# Sequence Variation in a Minibinder against a *Gemmatimonas* Lipoprotein

The target was a lipoprotein from *Gemmatimonas*, and the binder was an 89-residue minibinder.

Target sequence: MTAATALLVACSSSGTAAGPADTPRSQSVRIGQVIQPTSGAPSFSLLSVDQDSRCPRSVVCVRMGDVDVTLGYRVGGGATVPFTLRWGAPPSDTVIAGTRVSLDSVTPWPETPGSRPPTEGYTAWLTLKAHP

Starting binder sequence: MKLIKAKIFIFYIPKTDKVLVDVELDGYYLEMIPSEGQRVYINDNPKRDKELKKHLKADDDGLMYAAEVERLKVKQLSENEYELKIYIR

All structures and outcomes below are computational: a model's score for the predicted interface, not a laboratory assay, decided how each variant was judged.

## Strands 2 and 3 and the D59–L63 loop

Computationally, the binder carrying Y28→F/N43→R/D61→E/L63→I bound unfavorably compared with the working design, here the starting sequence. Only a variant predicted to bind better replaced the working design, so this one was set aside. In strand 3, binder N43 had hydrogen-bonded through its side chain to the backbone of target S53 and R63. In a different pose, R43 lay near target R57 and against W109, while I63 left target R116 for W87 and W109. The likely cost was like-charge repulsion between R43 and target R57.

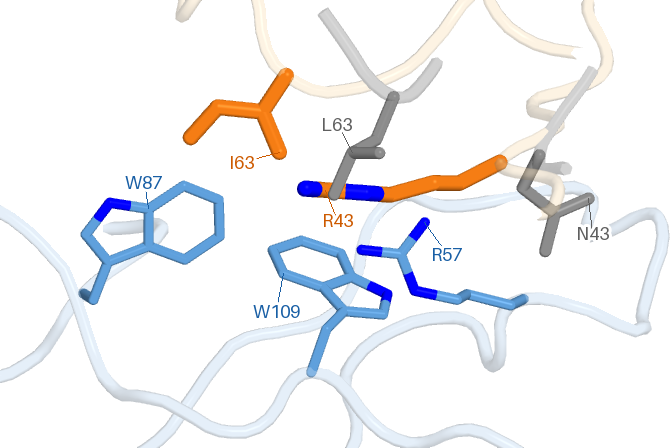
Close-up of N43→R and L63→I, with the old binder laid onto the new pose; the old side chains are gray, the new ones orange, and target residues R57, W87 and W109 blue. Dashes in these pictures mark polar contacts in a single prediction; the description keeps to bonds found in a majority of the models.

Predicted affinity for the Y29→Q/N43→Y/D59→N/L63→F variant went down sharply, and the starting sequence was kept. Y29, in strand 2, had paired with target M64 through the backbone; loop residue D59 had hydrogen-bonded to the backbone of target G114, and L63 had rested on target R116. The model placed the variant without confidence, so its new contacts cannot be read. One plausible factor is the bulk of tyrosine in place of the compact, hydrogen-bonding N43.

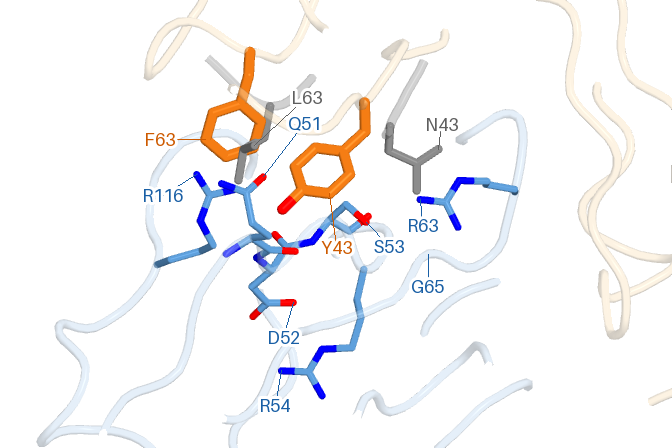
Close-up of N43→Y and L63→F, with the variant laid onto the earlier design's pose, beside target residues Q51, D52, S53, R54, R63, G65 and R116.

Affinity after Y29→L/Q38→M/R39→S/Y41→S stood, by prediction, far below that of the working design, which remained unchanged. Strand 3 residue Y41 had packed against target V59, C61 and P113 while its backbone paired with V60 and V62. Q38 and R39 had made only slight contact with V60. No reliable pose emerged. Serine is too small to replace the broad aromatic surface of Y41, which probably contributed, although Y29 changed too.

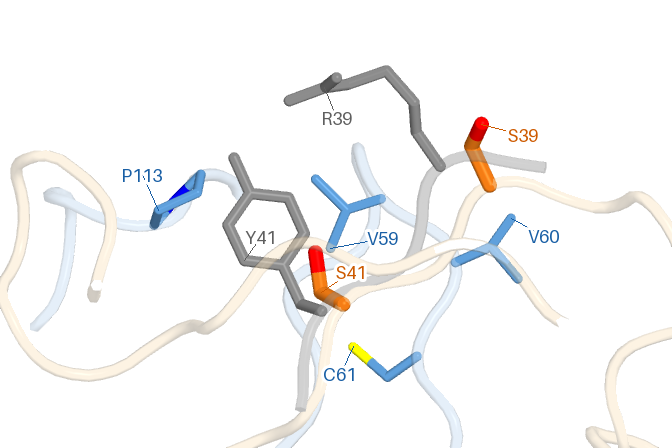
Close-up of Y41→S and R39→S beside target residues V59, V60, C61 and P113.

## Strand 1 and the edge near G114

Following I8→L/I10→T/D59→F/D60→E, the modelled binder–target complex showed impaired binding, and the working design stood. In strand 1, I8 had packed on target R63 and I10 had grazed V62; neither replacement held a steady contact. F59 packed on target P113 but gave up the hydrogen bond D59 had made to the backbone of G114, and E60 only brushed G114. Packing by N43, L63 and I86 also weakened. Phenylalanine's nonpolar side chain could not replace the aspartate's hydrogen bond, a probable part of the loss.

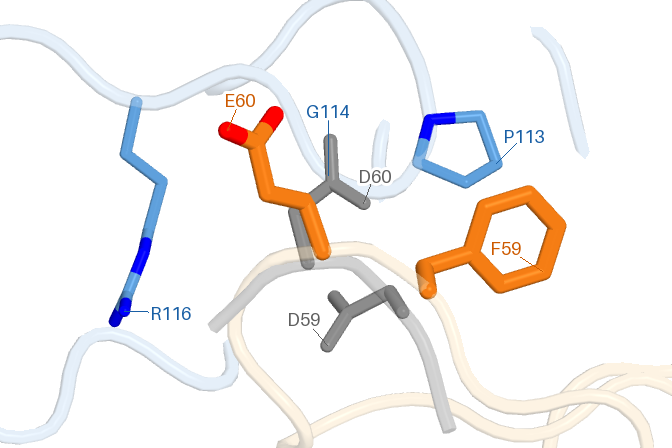
Close-up of D59→F and D60→E beside target residues P113, G114 and R116.

## The N43 site

Computationally, the binder carrying Y29→K/E31→D/N43→G/I86→A bound far less favorably than the working design, which was retained. E31 had no steady target contact, but the other three positions did: Y29 with M64, N43 with S53, C61 and R63, and strand 5 residue I86 with V62. The pose was too uncertain to show what replaced them. Glycine has no side chain with which to make N43's hydrogen bonds, a likely contributor that this combination cannot isolate.

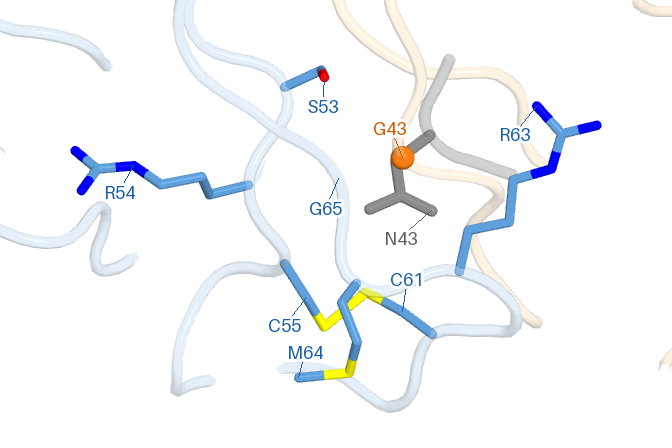
Close-up of N43→G beside target residues S53, R54, C55, C61, R63, M64 and G65.

Predicted affinity for the N43→E/K85→A variant went down by a large margin, leaving the working design in place. K85, in strand 5, had not touched the target steadily, so the contacts direct attention to N43. Its neutral side chain had bonded to the backbone of target S53 and R63; glutamate is longer and negatively charged, and probably fitted that role poorly. The binding pose could not be modelled with confidence, so this remains an inference.

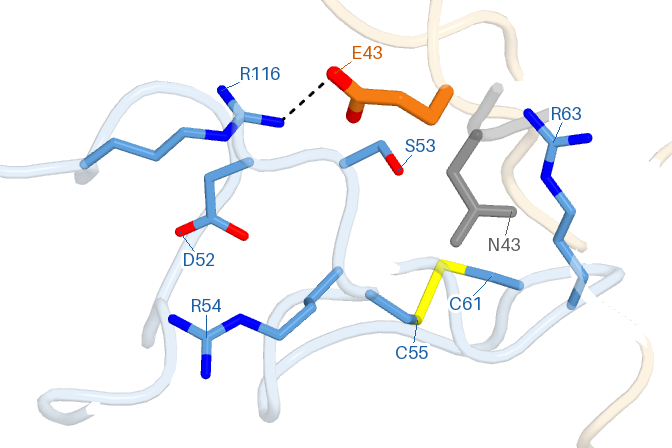
Close-up of N43→E beside target residues D52, S53, R54, C55, C61, R63 and R116.

## Contacts around V62

Affinity after L3→E/M32→V/I42→F/N45→D stood below that of the working design in the prediction, and the variant was not carried forward. Positions 3 and 32 had no steady target contact before or after. In strand 3, F42 still packed on target V62, as I42 had, while D45 only skimmed R63. The pose shifted: L63 moved from R116 to G114, and L30 and I86 lost their packing on R63 and V62. The larger phenylalanine may have disturbed the close fit around V62.

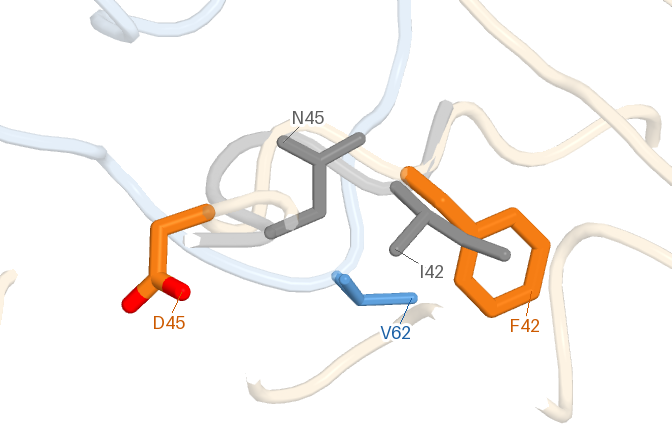
Close-up of I42→F and N45→D beside target residue V62.

Following Y29→M/E31→D/V40→I/L63→A, the complex showed impaired binding by prediction, so the working design did not change. M29 lost the backbone pairing with target M64 and retained only a light touch. I40 likewise brushed V60 and V62, where V40 had packed, and A63 left R116 for a glancing contact with D52. Y28 gained a hydrogen bond to the backbone of V62, but packing by L30 and I86 was lost. Alanine's small side chain plausibly left too little surface at position 63.

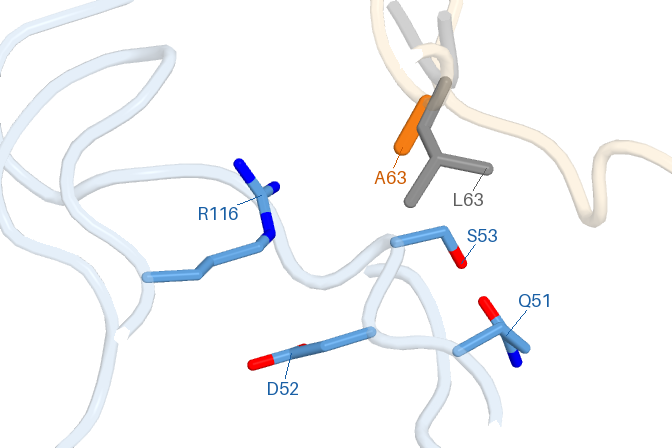
Close-up of L63→A beside target residues Q51, D52, S53 and R116.

## The target's R63–D68 segment

Computationally, the binder carrying L25→E/Y28→T/N43→F/D59→N bound much less favorably than the working design, which was kept. Strand 2 residues L25 and Y28 had met target R63, the first lightly and the second by packing. N43 had bonded to S53 and R63, and D59 to G114. The variant had no dependable pose. Phenylalanine cannot make the side-chain hydrogen bonds of N43, which may explain part of the fall, but four mutations were made together.

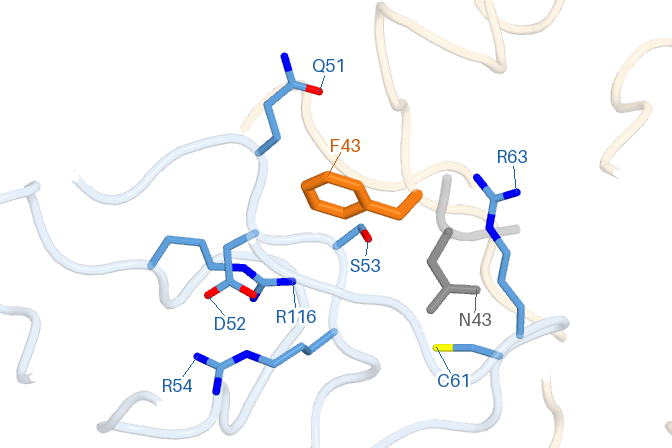
Close-up of N43→F beside target residues Q51, D52, S53, R54, C61, R63 and R116.

Predicted affinity for the N43→E/K47→R variant went down, and the working design was again retained. This time the contacts were legible. E43 formed a salt bridge with target R63 but sat near the like-charged D66, and the hydrogen bonds of N43 were gone. Loop residue R47 gained salt bridges with D66 and D68 while lying close to the positive R86. The new attractions came with new repulsions, a reasonable explanation for the poorer prediction.

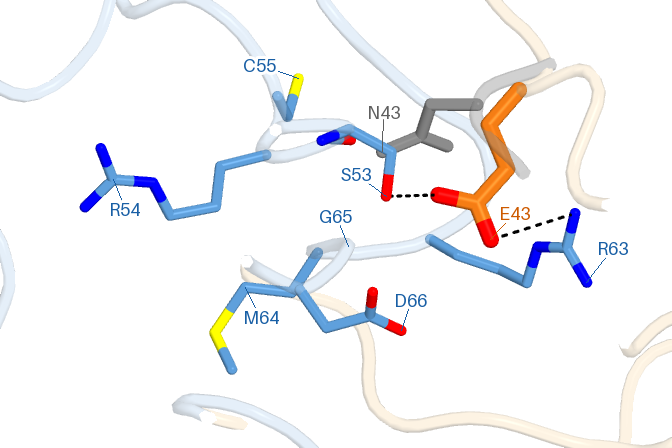
Close-up of N43→E beside target residues S53, R54, C55, R63, M64, G65 and D66.

Affinity after L3→A/L25→E/Y28→W/Y41→R stood below that of the working design, as predicted, and the variant was dropped. E25 gained a salt bridge with target R86, and W28 packed on R63, G65 and D66. R41 kept the backbone pairing with V60 and V62 but lost contact with P113. Elsewhere, N43 lost its side-chain bond to the backbone of R63. Charged R41 was probably a poorer match than tyrosine for the nonpolar P113, though the combination hides its share.

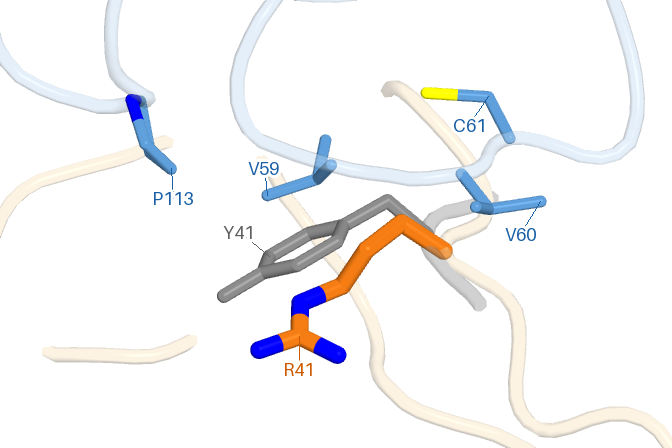
Close-up of Y41→R beside target residues V59, V60, C61 and P113.

## The S53–P56 loop and binder position 64

Following M1→T/N43→Q/D44→R/M64→E, the complex showed severely impaired binding in the model, and the working design stayed. M1 had no steady contact; D44 had lightly touched target S53 and R63. M64, in strand 4, had packed on P56. With no trustworthy pose, the replacements' contacts remain unknown. Glutamate would bring charge to a position that had met a nonpolar proline, a likely but unisolated penalty.

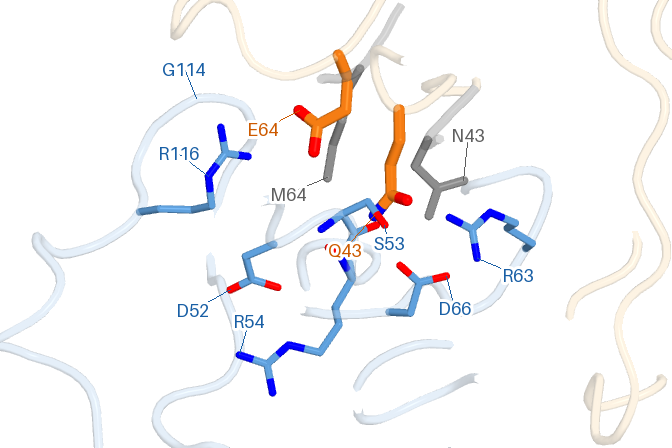
Close-up of N43→Q and M64→E, with the variant laid onto the earlier design's pose, beside target residues D52, S53, R54, R63, D66, G114 and R116.

Computationally, the binder carrying N43→L/D44→Y bound far less favorably than the working design, which was left unaltered. L43 packed widely, on target S53, R54, C55, P56 and C61, and kept the backbone hydrogen bond to R63. Y44 touched S53 and R63 as lightly as D44 had. What disappeared was N43's side-chain hydrogen bonding to the backbone of S53 and R63. Leucine cannot supply it, and the added nonpolar packing apparently did not compensate.

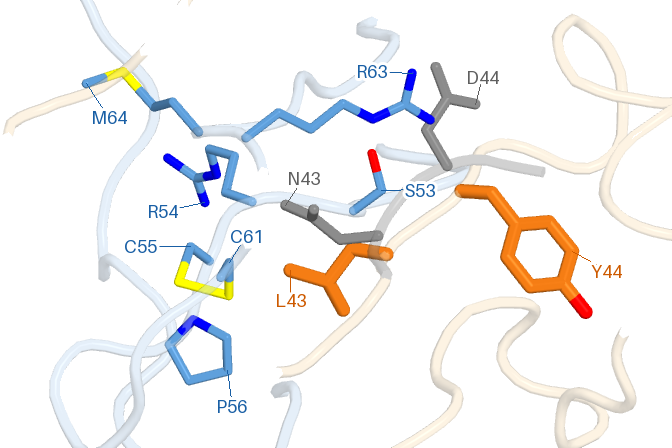
Close-up of N43→L and D44→Y beside target residues S53, R54, C55, P56, C61, R63 and M64.

Predicted affinity for the K18→D/K57→R/G62→D/M64→F variant went up, and it became the working design. Positions 18, 57 and 62 had no steady target contact before or after. F64 extended the packing of M64 from target P56 to S53, R54 and P113. Binder N45 also gained a hydrogen bond to D66, and D49 a salt bridge with R63, while L63 left R116. The broader aromatic surface of F64 is the clearest explanation, though its effect was not isolated.

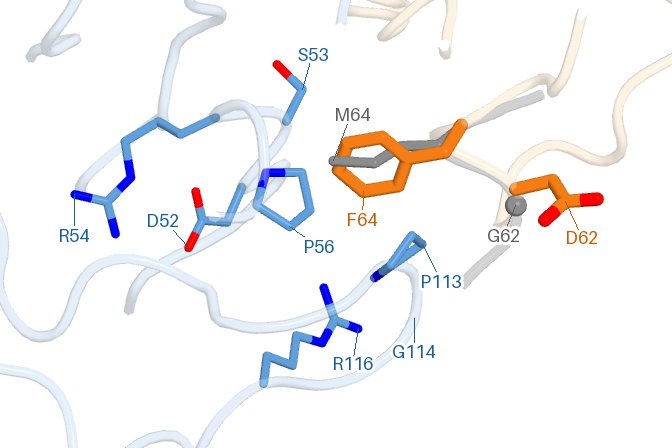
Close-up of M64→F and G62→D beside target residues D52, S53, R54, P56, P113, G114 and R116.

Affinity after R48→I/F64→L stood far below that of the new working design, according to the model, and the variant was rejected. Loop residue R48 had formed a salt bridge with target D66 and packed on R86, despite lying near the positive charges of R63 and R86. F64 had covered S53, R54, P56 and P113. The pose was no longer reliable. Isoleucine cannot form the salt bridge, and that loss probably mattered, but F64 changed alongside it.

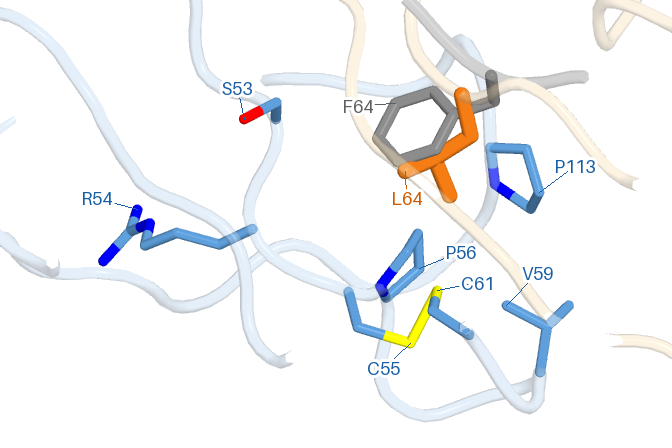
Close-up of F64→L, with the variant laid onto the earlier design's pose, beside target residues S53, R54, C55, P56, V59, C61 and P113.

## The strand 2 edge and its surroundings

Following L30→S/A66→K, the complex showed improved binding in the prediction, and these mutations were carried forward. L30, in the loop after strand 2, had packed on target R63; S30 made no steady contact. Position 66, in strand 4, touched the target neither before nor after. The gain recorded elsewhere was backbone pairing between binder Y28 and target M64. Losing L30's bulk may have allowed this closer pairing, but the contacts do not establish the cause.

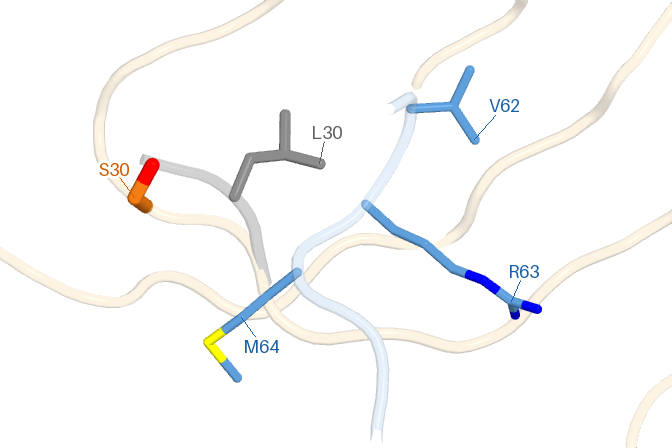
Close-up of L30→S beside target residues V62, R63 and M64.

Computationally, the binder carrying N43→Y/L63→Y bound far less favorably than the working design, which was kept. N43 had still been bonded to S53 and R63, and L63 now packed on target Q51. No confident placement was obtained. Tyrosine is much larger than either original residue, so crowding is a reasonable suspicion, though the two positions cannot be separated.

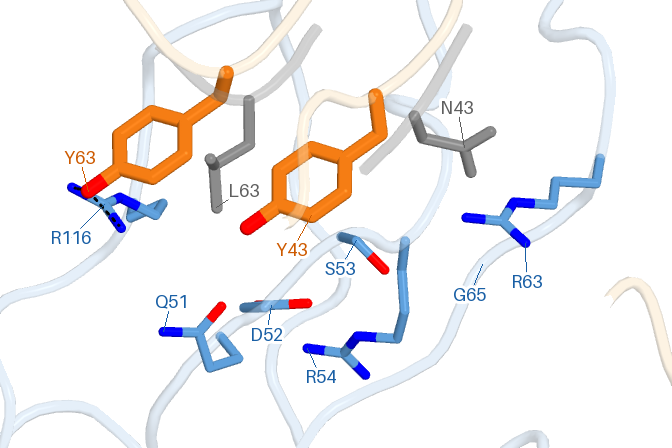
Close-up of N43→Y and L63→Y beside target residues Q51, D52, S53, R54, R63, G65 and R116.

Predicted affinity for the Y28→W/Y29→K/N43→Q/F64→V variant went down steeply, and it was not adopted. Y28 had paired with target M64 and packed on A89; Y29 had bonded to the backbone of V62 and packed on V62 and R63. N43 and F64 had held the S53 side. The variant's pose was unreliable. Valine offers less surface than phenylalanine, one probable loss among several.

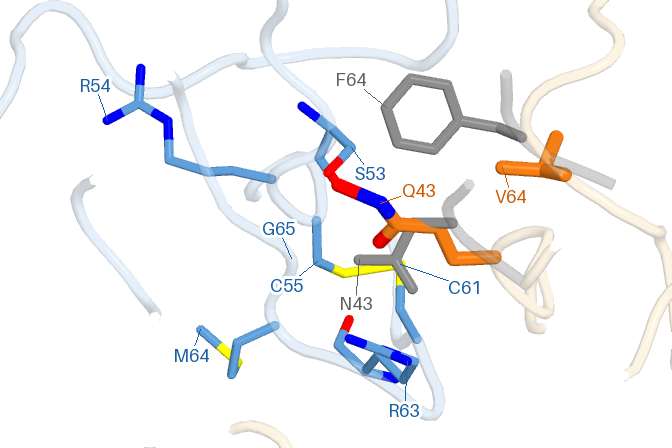
Close-up of N43→Q and F64→V beside target residues S53, R54, C55, C61, R63, M64 and G65.

The best design was therefore the L30→S/A66→K variant, which also carried K18→D, K57→R, G62→D and M64→F. It was predicted to bind far better than the starting sequence.

Final binder sequence: MKLIKAKIFIFYIPKTDDVLVDVELDGYYSEMIPSEGQRVYINDNPKRDKELKKHLRADDDDLFYKAEVERLKVKQLSENEYELKIYIR

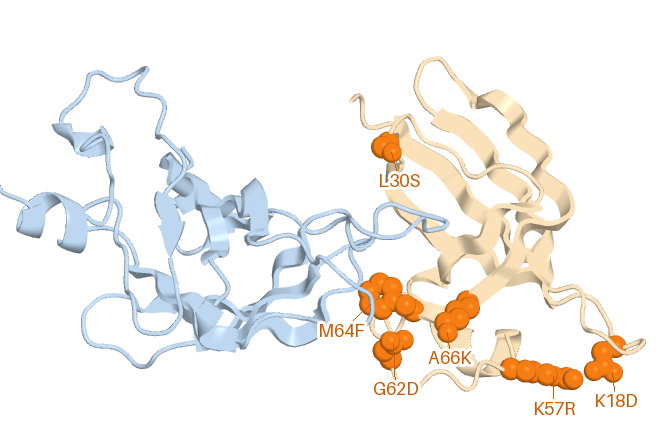
The whole final complex, with the target pale blue, the binder pale orange, and the side chains that differ from the start shown as orange spheres.

## What this target wants from a binder

The predictions favor a compact, neutral asparagine at binder position 43, hydrogen-bonded to the backbone of target S53 and R63. Charged, aromatic, aliphatic, longer amide and glycine replacements all fared worse, though always alongside other mutations.

Beside it, they favor an aromatic at position 64 to cover S53, P56 and P113. Phenylalanine arrived in an improved variant; glutamate, leucine and valine appeared in poorer ones. Tyrosines at 28, 29 and 41 also merit keeping, since every combination that replaced them scored worse. V40, I42 and I86 suit the nonpolar surface of V60 and V62, and no tested change there helped.

Around the target's mixed charges, the final model placed K47 by D50, R48 by D66 and D49 by R63. Such charges should be matched to their partners, while avoiding like charges nearby. D59 and L63 are best left alone on present evidence, whereas L30's packing on R63 appeared dispensable. Because mutations were mostly tested together, these remain predicted preferences, not proven contributions of single residues.